Engineer: What is the target, and where does the binder sit on it?

Analyst: It is an OST-HTH/LOTUS domain-containing protein from Bacteroidota, possibly just one domain of it. The site spans helical surface, strands and neighbouring loops. All structures and binding changes here are computational predictions, not measurements.

Engineer: The target sequence is: KKSSKANYDKITSKDIQLISQTIEDLADDDGWAFLGDVGSLLQKKQPNFDSRNYGFAKLTPLISSIDTFEIDKRESGNGRFKLVYVRIQEKKTKKHSRRKRTV

The starting design, an 84-residue minibinder, is: QEEEDEEDEEEIEELVRRFFRFLLKILKKNPNFSEDELERIVKYYFENMFDPDDGDFNGEVYKILERMMLRRIMEKFKKYLKKQ

Predicted starting complex, target first:
């Protein structure tokens, strides 16, 4: 049966705002936030928040389903596991790539 | 393999320090949070820090790392409570 969304909550703009604010609160200078931190802070901000309410076993696939966010899976220093980072996708706010004419 | 275990231990310790700094920020803003709330915050941290698409073997490694990190976090938390 393929009814993963039959009885699940739908992702709303309020949910996206909550996740976005959480990422911004935790982001480093490059805009990346450690997903473990994001998950814990989400739980603190809204104790009823759980990715399983939306039909996702983990937070990573929930966030991956939302176009607003970007996931980066980084290998640990020894390569034995991967750590998950997230940021708000900022294609619209990227600096322009201009041809340099003076250098 | 002993070299890999030493690197894992150092990286795990960095993750524990990172989480404990984060936890202290939460405690500072909400000193009256419950023990149940702490357990949920810790559990949710572990559940979401690793790539869920790693295979079955990574699931086994994940469980070992979670157990090691939880033990060390609780040790640091107990020391924090004693210092006040």
């Amino acid at each position: 049966k393929k009814s993963s969304k039959a009885n699940y909550d739908k992702i709303t703009s309020k949910d996206i705002q909550l996740i976005s604010q959480t990422i911004e609160d935790l982001a480093d200078d490059d805009g990346w936030a450690f997903l473990g931190d994001v998950g814990s802070l989400l739980q603190k901000k809204q104790p009823n928040f759980d990715s399983r309410n939306y039909g996702f076993a983990k937070l990573t696939p929930l966030i991956s389903s939302i176009d607003t966010f970007e996931i980066d899976k980084r290998e640990s220093g020894n390569g034995r596991f991967k750590l998950v980072y997230v940021r708000i996708q900022e294609k619209k706010t990227k600096k322009h790539s201009r041809r340099k004419r003076t250098v | 393999q002993e070299e890999e275990d030493e690197e894992d231990e150092e990286e795990i310790e960095e993750l524990v320090r990172r989480f404990f700094r984060f936890l202290l920020k939460i405690l500072k803003k909400n000193p009256n949070f419950s023990e149940d709330e702490l357990e949920r915050i810790v559990k949710y941290y572990f559940e979401n820090m690793f790539d869920p698409d790693d295979g079955d073997f990574n699931g086994e490694v994940y469980k070992i790392l979670e157990r090691m990190m939880l033990r060390r976090i609780m040790e640091k938390f107990k020391k924090y409570l004693k210092k006040q």

Each trial mutates the best design so far and is compared with it. How would you rate F50L: helps, hurts or neutral?

Analyst: It is predicted to help, and is carried forward. In a binder loop, phenylalanine packs against target F81 and L83, while leucine keeps only F81. The binder gains salt bridges from E4 to target R80 and from D51 to target K82, and a hydrogen bond from Y45 to target D37. The smaller side chain may let its neighbours settle closer.

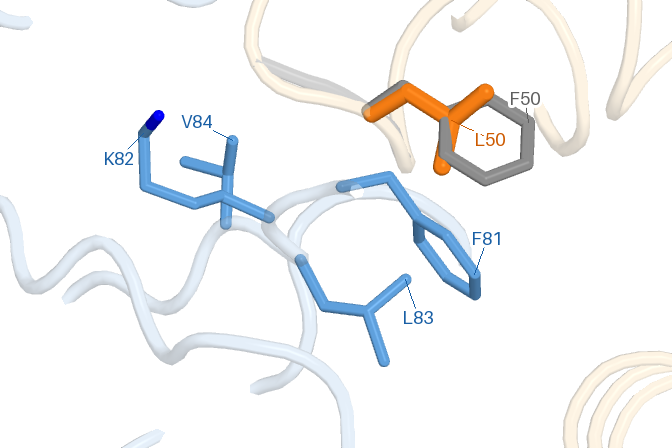
F50L near target F81, K82, L83 and V84, with the old side chain gray, the new one orange and target residues blue. Each close-up shows one of several predicted models, with close polar atoms joined by dashes; the text goes by what most predictions agree on, which may be fewer bonds.

Engineer: I'm tempted to drop R18W from the panel. Would I miss a better binder?

Analyst: No, drop it; predicted binding falls sharply. On the binder's first helix, R18 lies against target F34 and forms a salt bridge with target D37. Tryptophan is bulky and uncharged, and the variant has no reliable placement on the target.

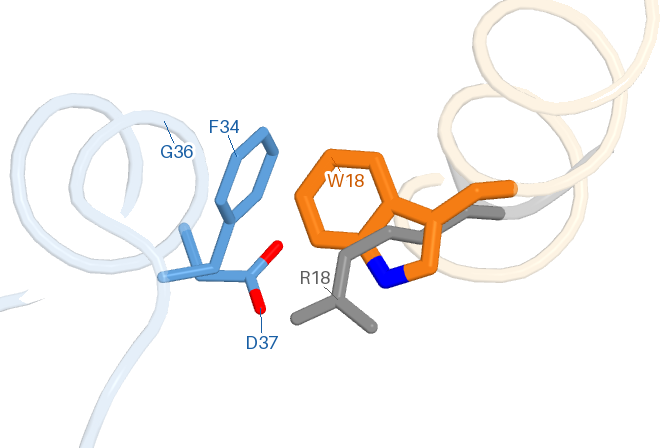
R18W laid onto the earlier design's pose, near target F34, G36 and D37.

Engineer: Does R18H strengthen or weaken the complex?

Analyst: It weakens the modelled complex greatly, again leaving the binding arrangement uncertain. Histidine is shorter than arginine and mostly neutral. Together, the two substitutions suggest that reach and positive charge matter beside target D37.

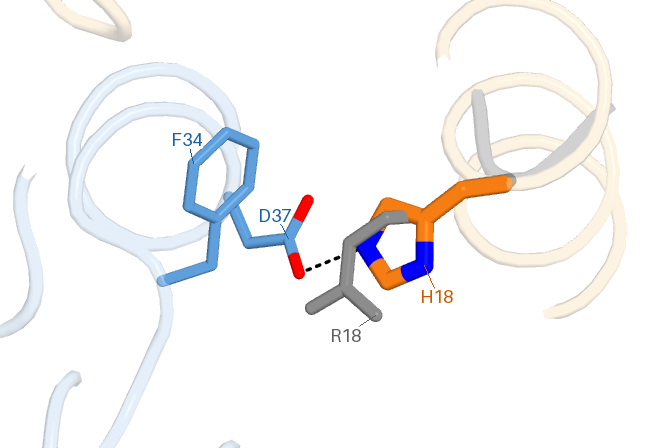
R18H beside target F34 and D37.

Engineer: Is E7S a gain-of-affinity mutation?

Analyst: No, predicted affinity is about the same, so E7 stays. Glutamate and serine both merely graze target N78 from the first helix, so there seems little to lose.

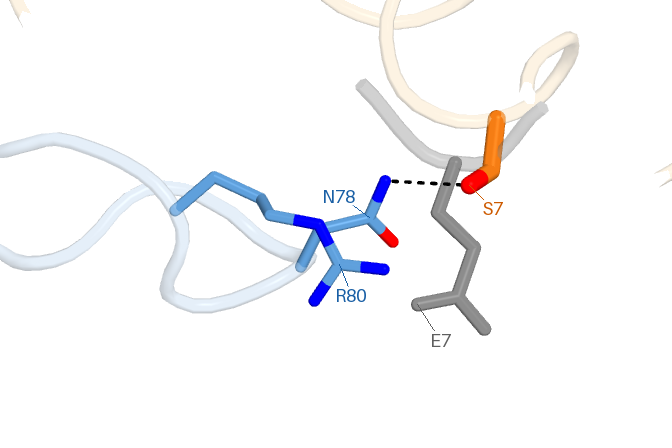
E7S near target N78 and R80.

Engineer: How does L50V alter recognition of the target?

Analyst: Predicted recognition worsens. Leucine rests against target F81, whereas valine only brushes F81, K82 and V84. Binder I41 and Y45 also lose contacts with target S40. Valine is probably too short, making leucine the best fit of the three residues tried here.

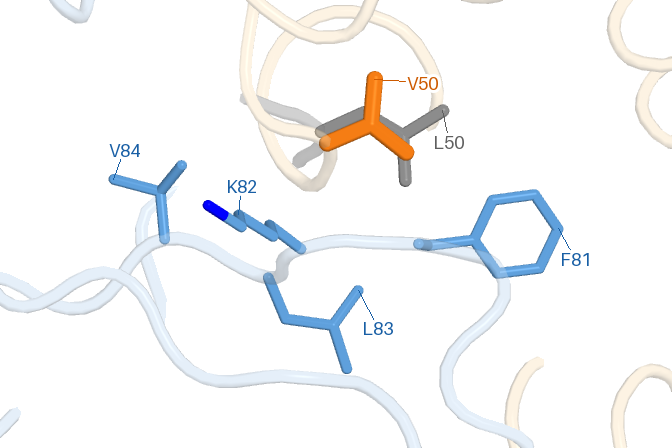
L50V beside target F81, K82, L83 and V84.

Engineer: What is your rating for E11A?

Analyst: Neutral in the predictions, so it is not kept. On the first helix, E11 touches target S76 and F81 and hydrogen-bonds to the backbone of G77. Alanine loses that bond but contacts target N78 and F81, while binder I12 and L15 gain packing on F81, perhaps compensating.

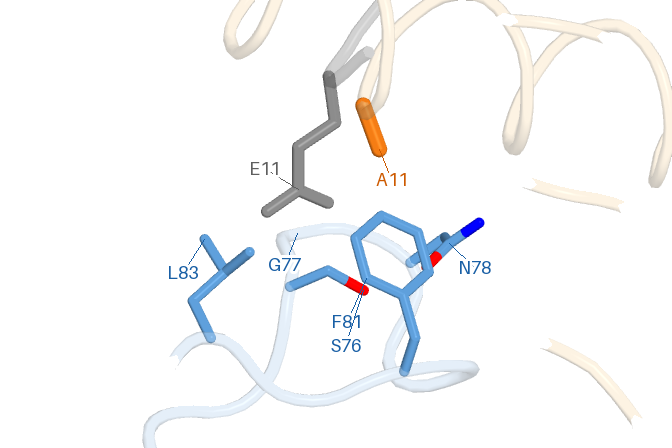
E11A among target S76, G77, N78, F81 and L83.

Engineer: Would leaving out F22L mean missing a better binder?

Analyst: No, binding is expected to decline. From the first helix, the F22 ring covers target L26, D37 and S40. Leucine reaches only D37, and binder Y45 loses its hydrogen bond to that residue. This patch seems to need the broader side chain.

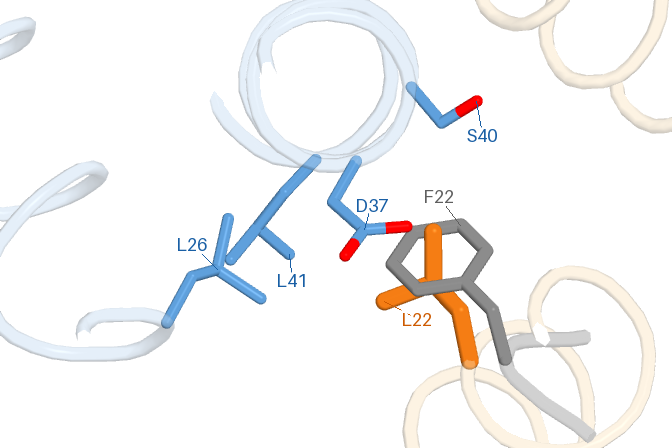
F22L near target L26, D37, S40 and L41.

Engineer: Is the complex stronger or weaker with I41Q?

Analyst: Much weaker by prediction, with no dependable binding geometry. I41, on the binder's second helix, sits against target S40 and shares a hydrogen bond with it involving the backbone. A polar glutamine may be a poor substitute in that close packing.

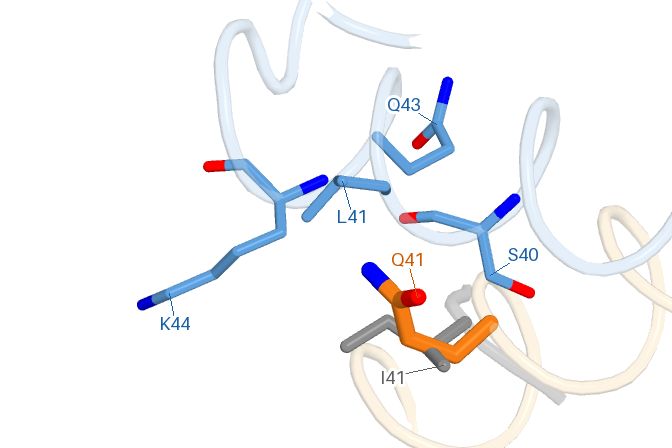
I41Q laid onto the earlier design's pose, near target S40, L41, Q43 and K44.

Engineer: Does Y45N gain affinity?

Analyst: No, predicted affinity drops steeply, and the variant cannot be placed with confidence. From the second helix, Y45 lies across target F34, G36, D37 and S40, with hydrogen bonds to the last two. Asparagine can also hydrogen-bond, but probably cannot cover that surface.

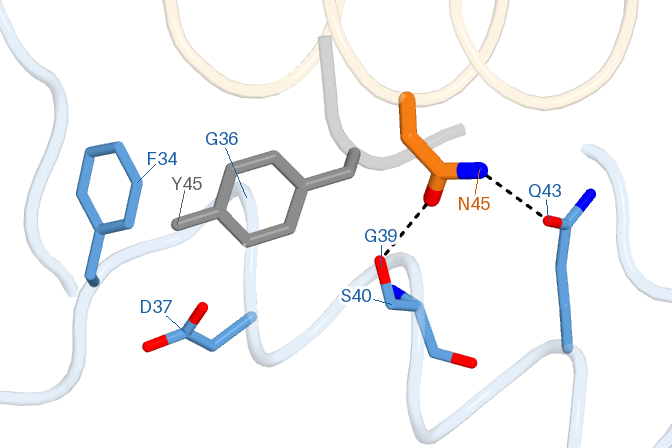
Y45N near target F34, G36, D37, G39, S40 and Q43.

Engineer: What does Y44A do to recognition?

Analyst: Predicted recognition improves, and Y44A joins F50L in the best design so far. On the second helix, tyrosine contacts only target Q43, yet alanine touches both G39 and Q43. Removing the ring may let the helix approach the target's glycine. Binder D8 and I41 gain packing on target F81 and K44 respectively, although binder Y45 loses its hydrogen bond to target D37, and binder D51 its salt bridge to target K82.

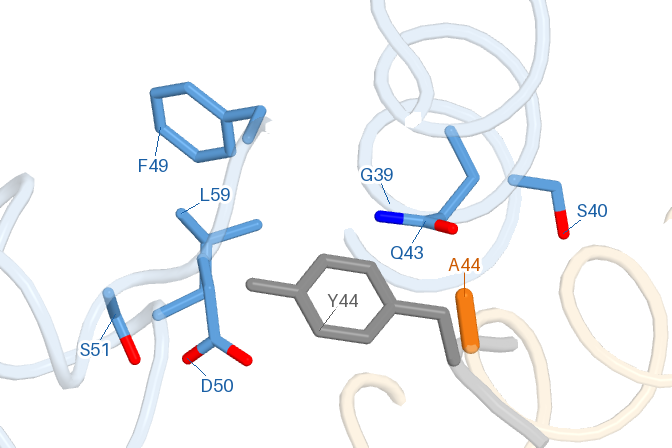
Y44A near target G39, S40, Q43, F49, D50, S51 and L59.

Engineer: Does Y45F help, hurt or make no difference?

Analyst: It hurts predicted binding. Phenylalanine keeps tyrosine's packing on target F34, G36 and D37 and the backbone hydrogen bond with S40, so the local contacts don't explain the decline. Elsewhere, binder R18 loses contact with target F34. The missing hydroxyl hints that polarity is useful here.

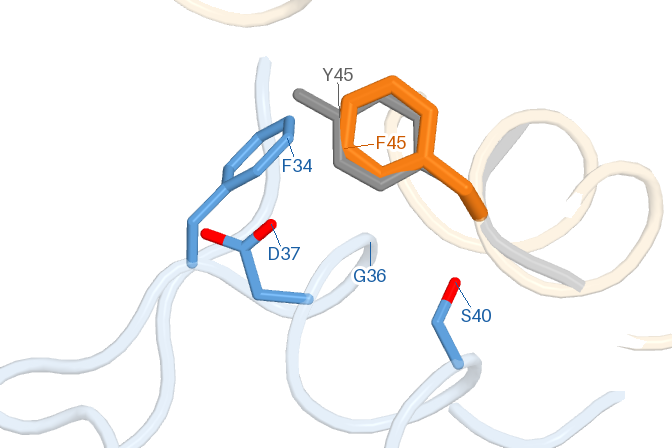
Y45F beside target F34, G36, D37 and S40.

Engineer: If I drop G55P, do I lose a better binder?

Analyst: No, its computed binding is far worse. Neither residue makes lasting contact with the target from this binder loop, but binder E4, D5 and D8 lose contacts with target N78, R80 and F81. Proline restricts the backbone and may forbid a loop shape that glycine allows.

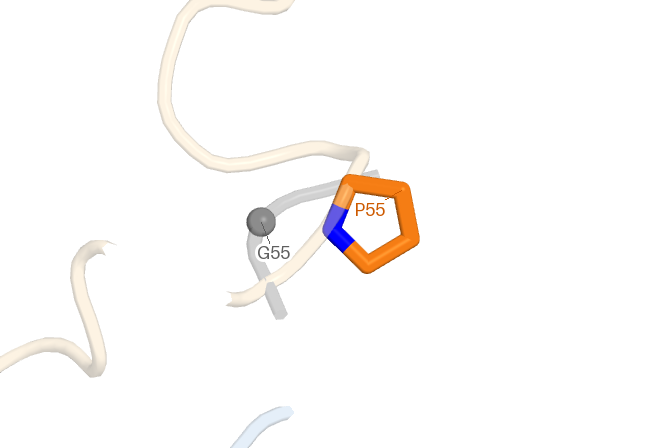
G55P, with no target residue close enough to be drawn.

Engineer: Does M49A strengthen the complex or weaken it?

Analyst: It is predicted to weaken it greatly. At the end of the second helix, both residues touch target F34 and make a backbone-to-backbone hydrogen bond with target V84, so those contacts give no explanation. Binder E4 and D5 lose their bonds to the target's N78 and R80 loop. Methionine's bulk may help hold the binder in position.

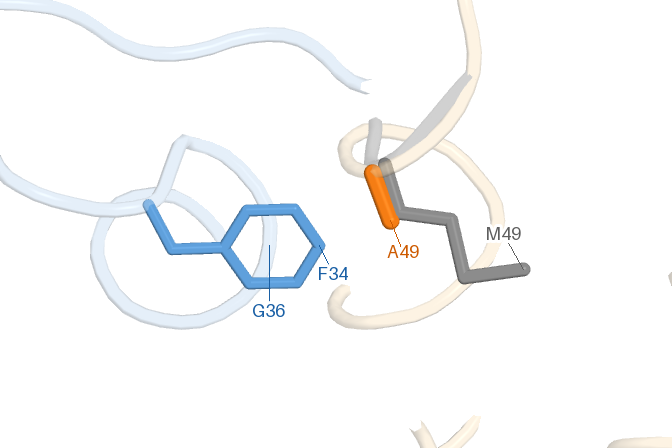
M49A beside target F34 and G36.

Engineer: Should I expect higher affinity from N30G?

Analyst: No, expected affinity is far lower. N30, in the loop after the first helix, leans on target K44, and glycine makes no stable contact. The same bonds from binder E4 and D5 disappear. Added loop flexibility could compound the lost packing.

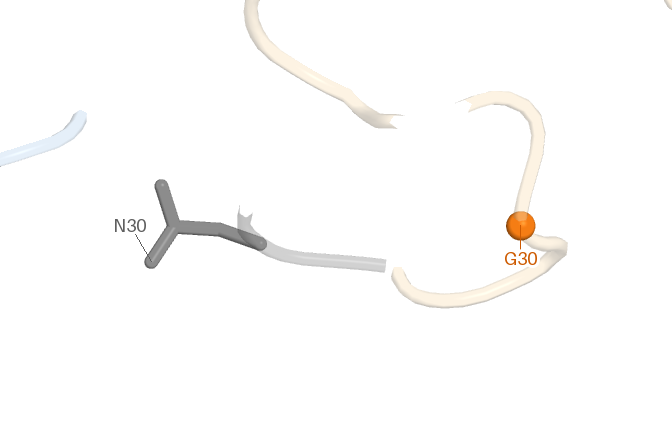
N30G, with the old binder laid onto the new pose and no target residue close enough to be drawn.

Engineer: How does recognition change with P52I?

Analyst: It worsens sharply in the predictions. Binder P52 nestles against target K58 and T60, while isoleucine keeps only K58, and the bonds from binder E4 and D5 are lost again. Proline probably supplies both a compact fit and a stiff loop.

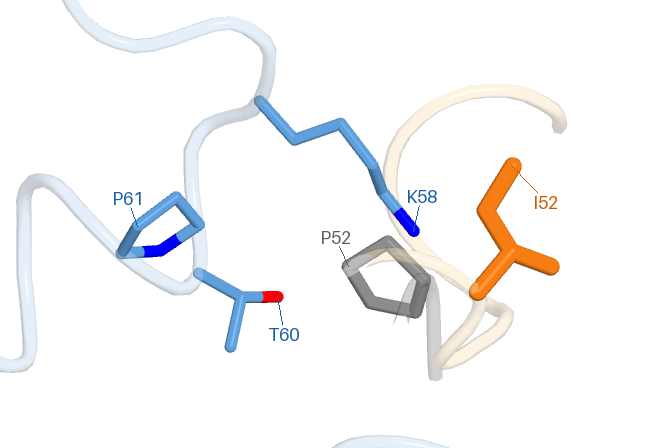
P52I near target K58, T60 and P61.

Engineer: How do you rate F57L?

Analyst: It hurts modelled binding. From the binder's third helix, F57 packs against target R80 and F81. Leucine retains only R80, and binder D8 loses F81 as well. An aromatic ring seems better suited to spanning the two.

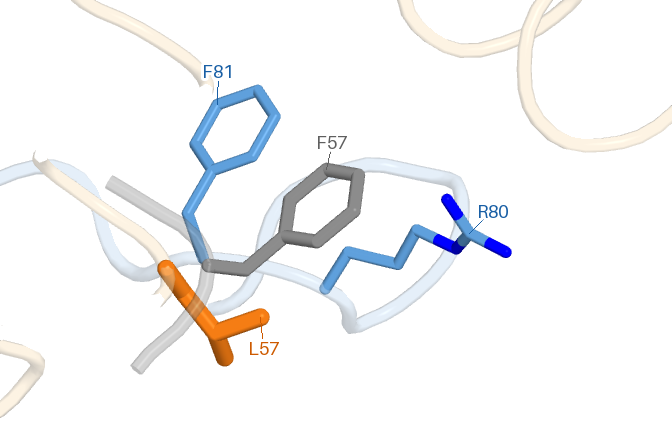
F57L beside target R80 and F81.

Engineer: Would cutting F33Y from the panel cost me a better binder?

Analyst: No, predicted binding declines steeply. Both rings contact target K44 from the loop before the second helix, and the bonds from binder E4 and D5 again vanish. The contacts don't show why an added hydroxyl costs so much. Those distant losses recur with unrelated mutations, so they may reflect a general shift in the pose.

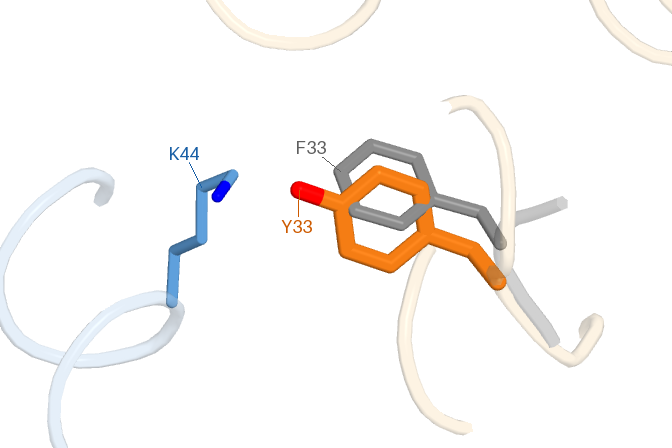
F33Y beside target K44.

Engineer: Does F19H make the complex stronger or weaker?

Analyst: Far weaker, as computed. On the first helix, F19 only skims target S40, and histidine skims D37 and S40. Binder E4 loses its hydrogen bonds to the target, and binder P52 loses target K58. With so little direct contact, phenylalanine may mainly support the binder's own hydrophobic packing.

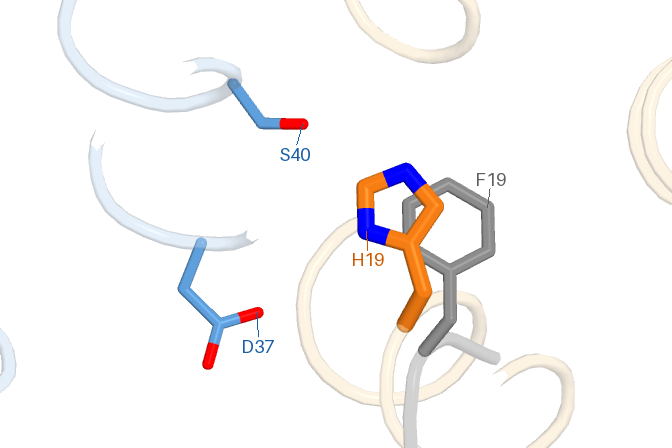
F19H near target D37 and S40.

Engineer: Is Y45H a gain-of-affinity mutation?

Analyst: Yes, predicted affinity improves, and it is kept. Histidine preserves tyrosine's packing on target F34, G36 and D37. In place of the backbone hydrogen bond with target S40, it bonds to the backbones of G36 and D37 and makes a further hydrogen bond to D37. A ring with polar atoms seems to suit this spot, which fits the poorer results for ringless asparagine and nonpolar phenylalanine.

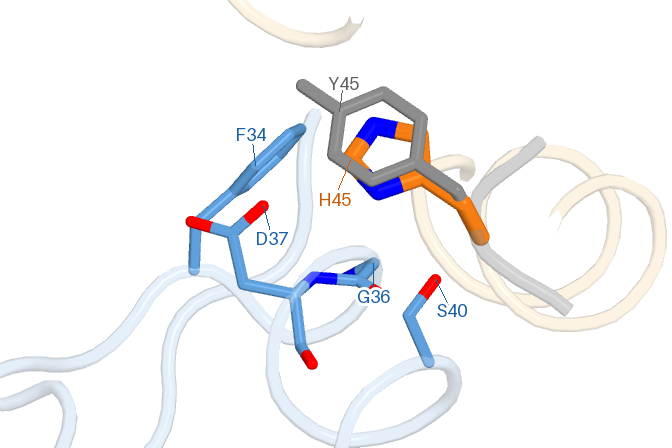
Y45H beside target F34, G36, D37 and S40.

Engineer: Which design is best overall?

Analyst: The one carrying F50L, Y44A and Y45H. It is predicted to bind far better than the start, with a confidently modelled interface.

Its sequence is: QEEEDEEDEEEIEELVRRFFRFLLKILKKNPNFSEDELERIVKAHFENMLDPDDGDFNGEVYKILERMMLRRIMEKFKKYLKKQ

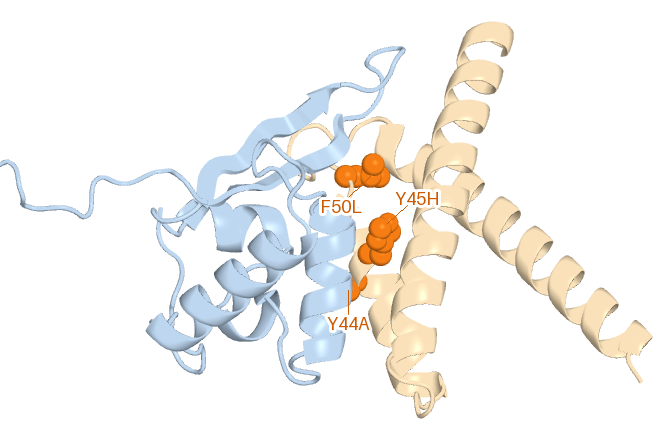
The whole final complex, with the target pale blue, the binder pale orange and side chains that differ from the start as orange spheres.

Engineer: So what does this target want from a binder?

Analyst: Around target F34, G36 and D37, the predictions favor a polar ring at binder position 45, a long positive side chain at 18 and methionine at 49. Along the target helix bearing G39, S40 and K44, they favor phenylalanine at binder position 22, isoleucine at 41, a small residue at 44 and asparagine at 30. Near target F81, they prefer leucine at binder position 50 and an aromatic ring at 57, with proline at 52 against target K58 and T60.

Acidic binder residues also pair with target K73, R80 and K82 in the final model, though those pairings are not tested by mutation. Binder positions 7 and 11 tolerate the smaller residues tried. The predictions argue against removing the charge at binder position 18, shrinking 22, 49 or 57, adding polarity at 19, 33 or 41, and disturbing the loops at 30, 52 or 55, even where a residue hardly meets the target.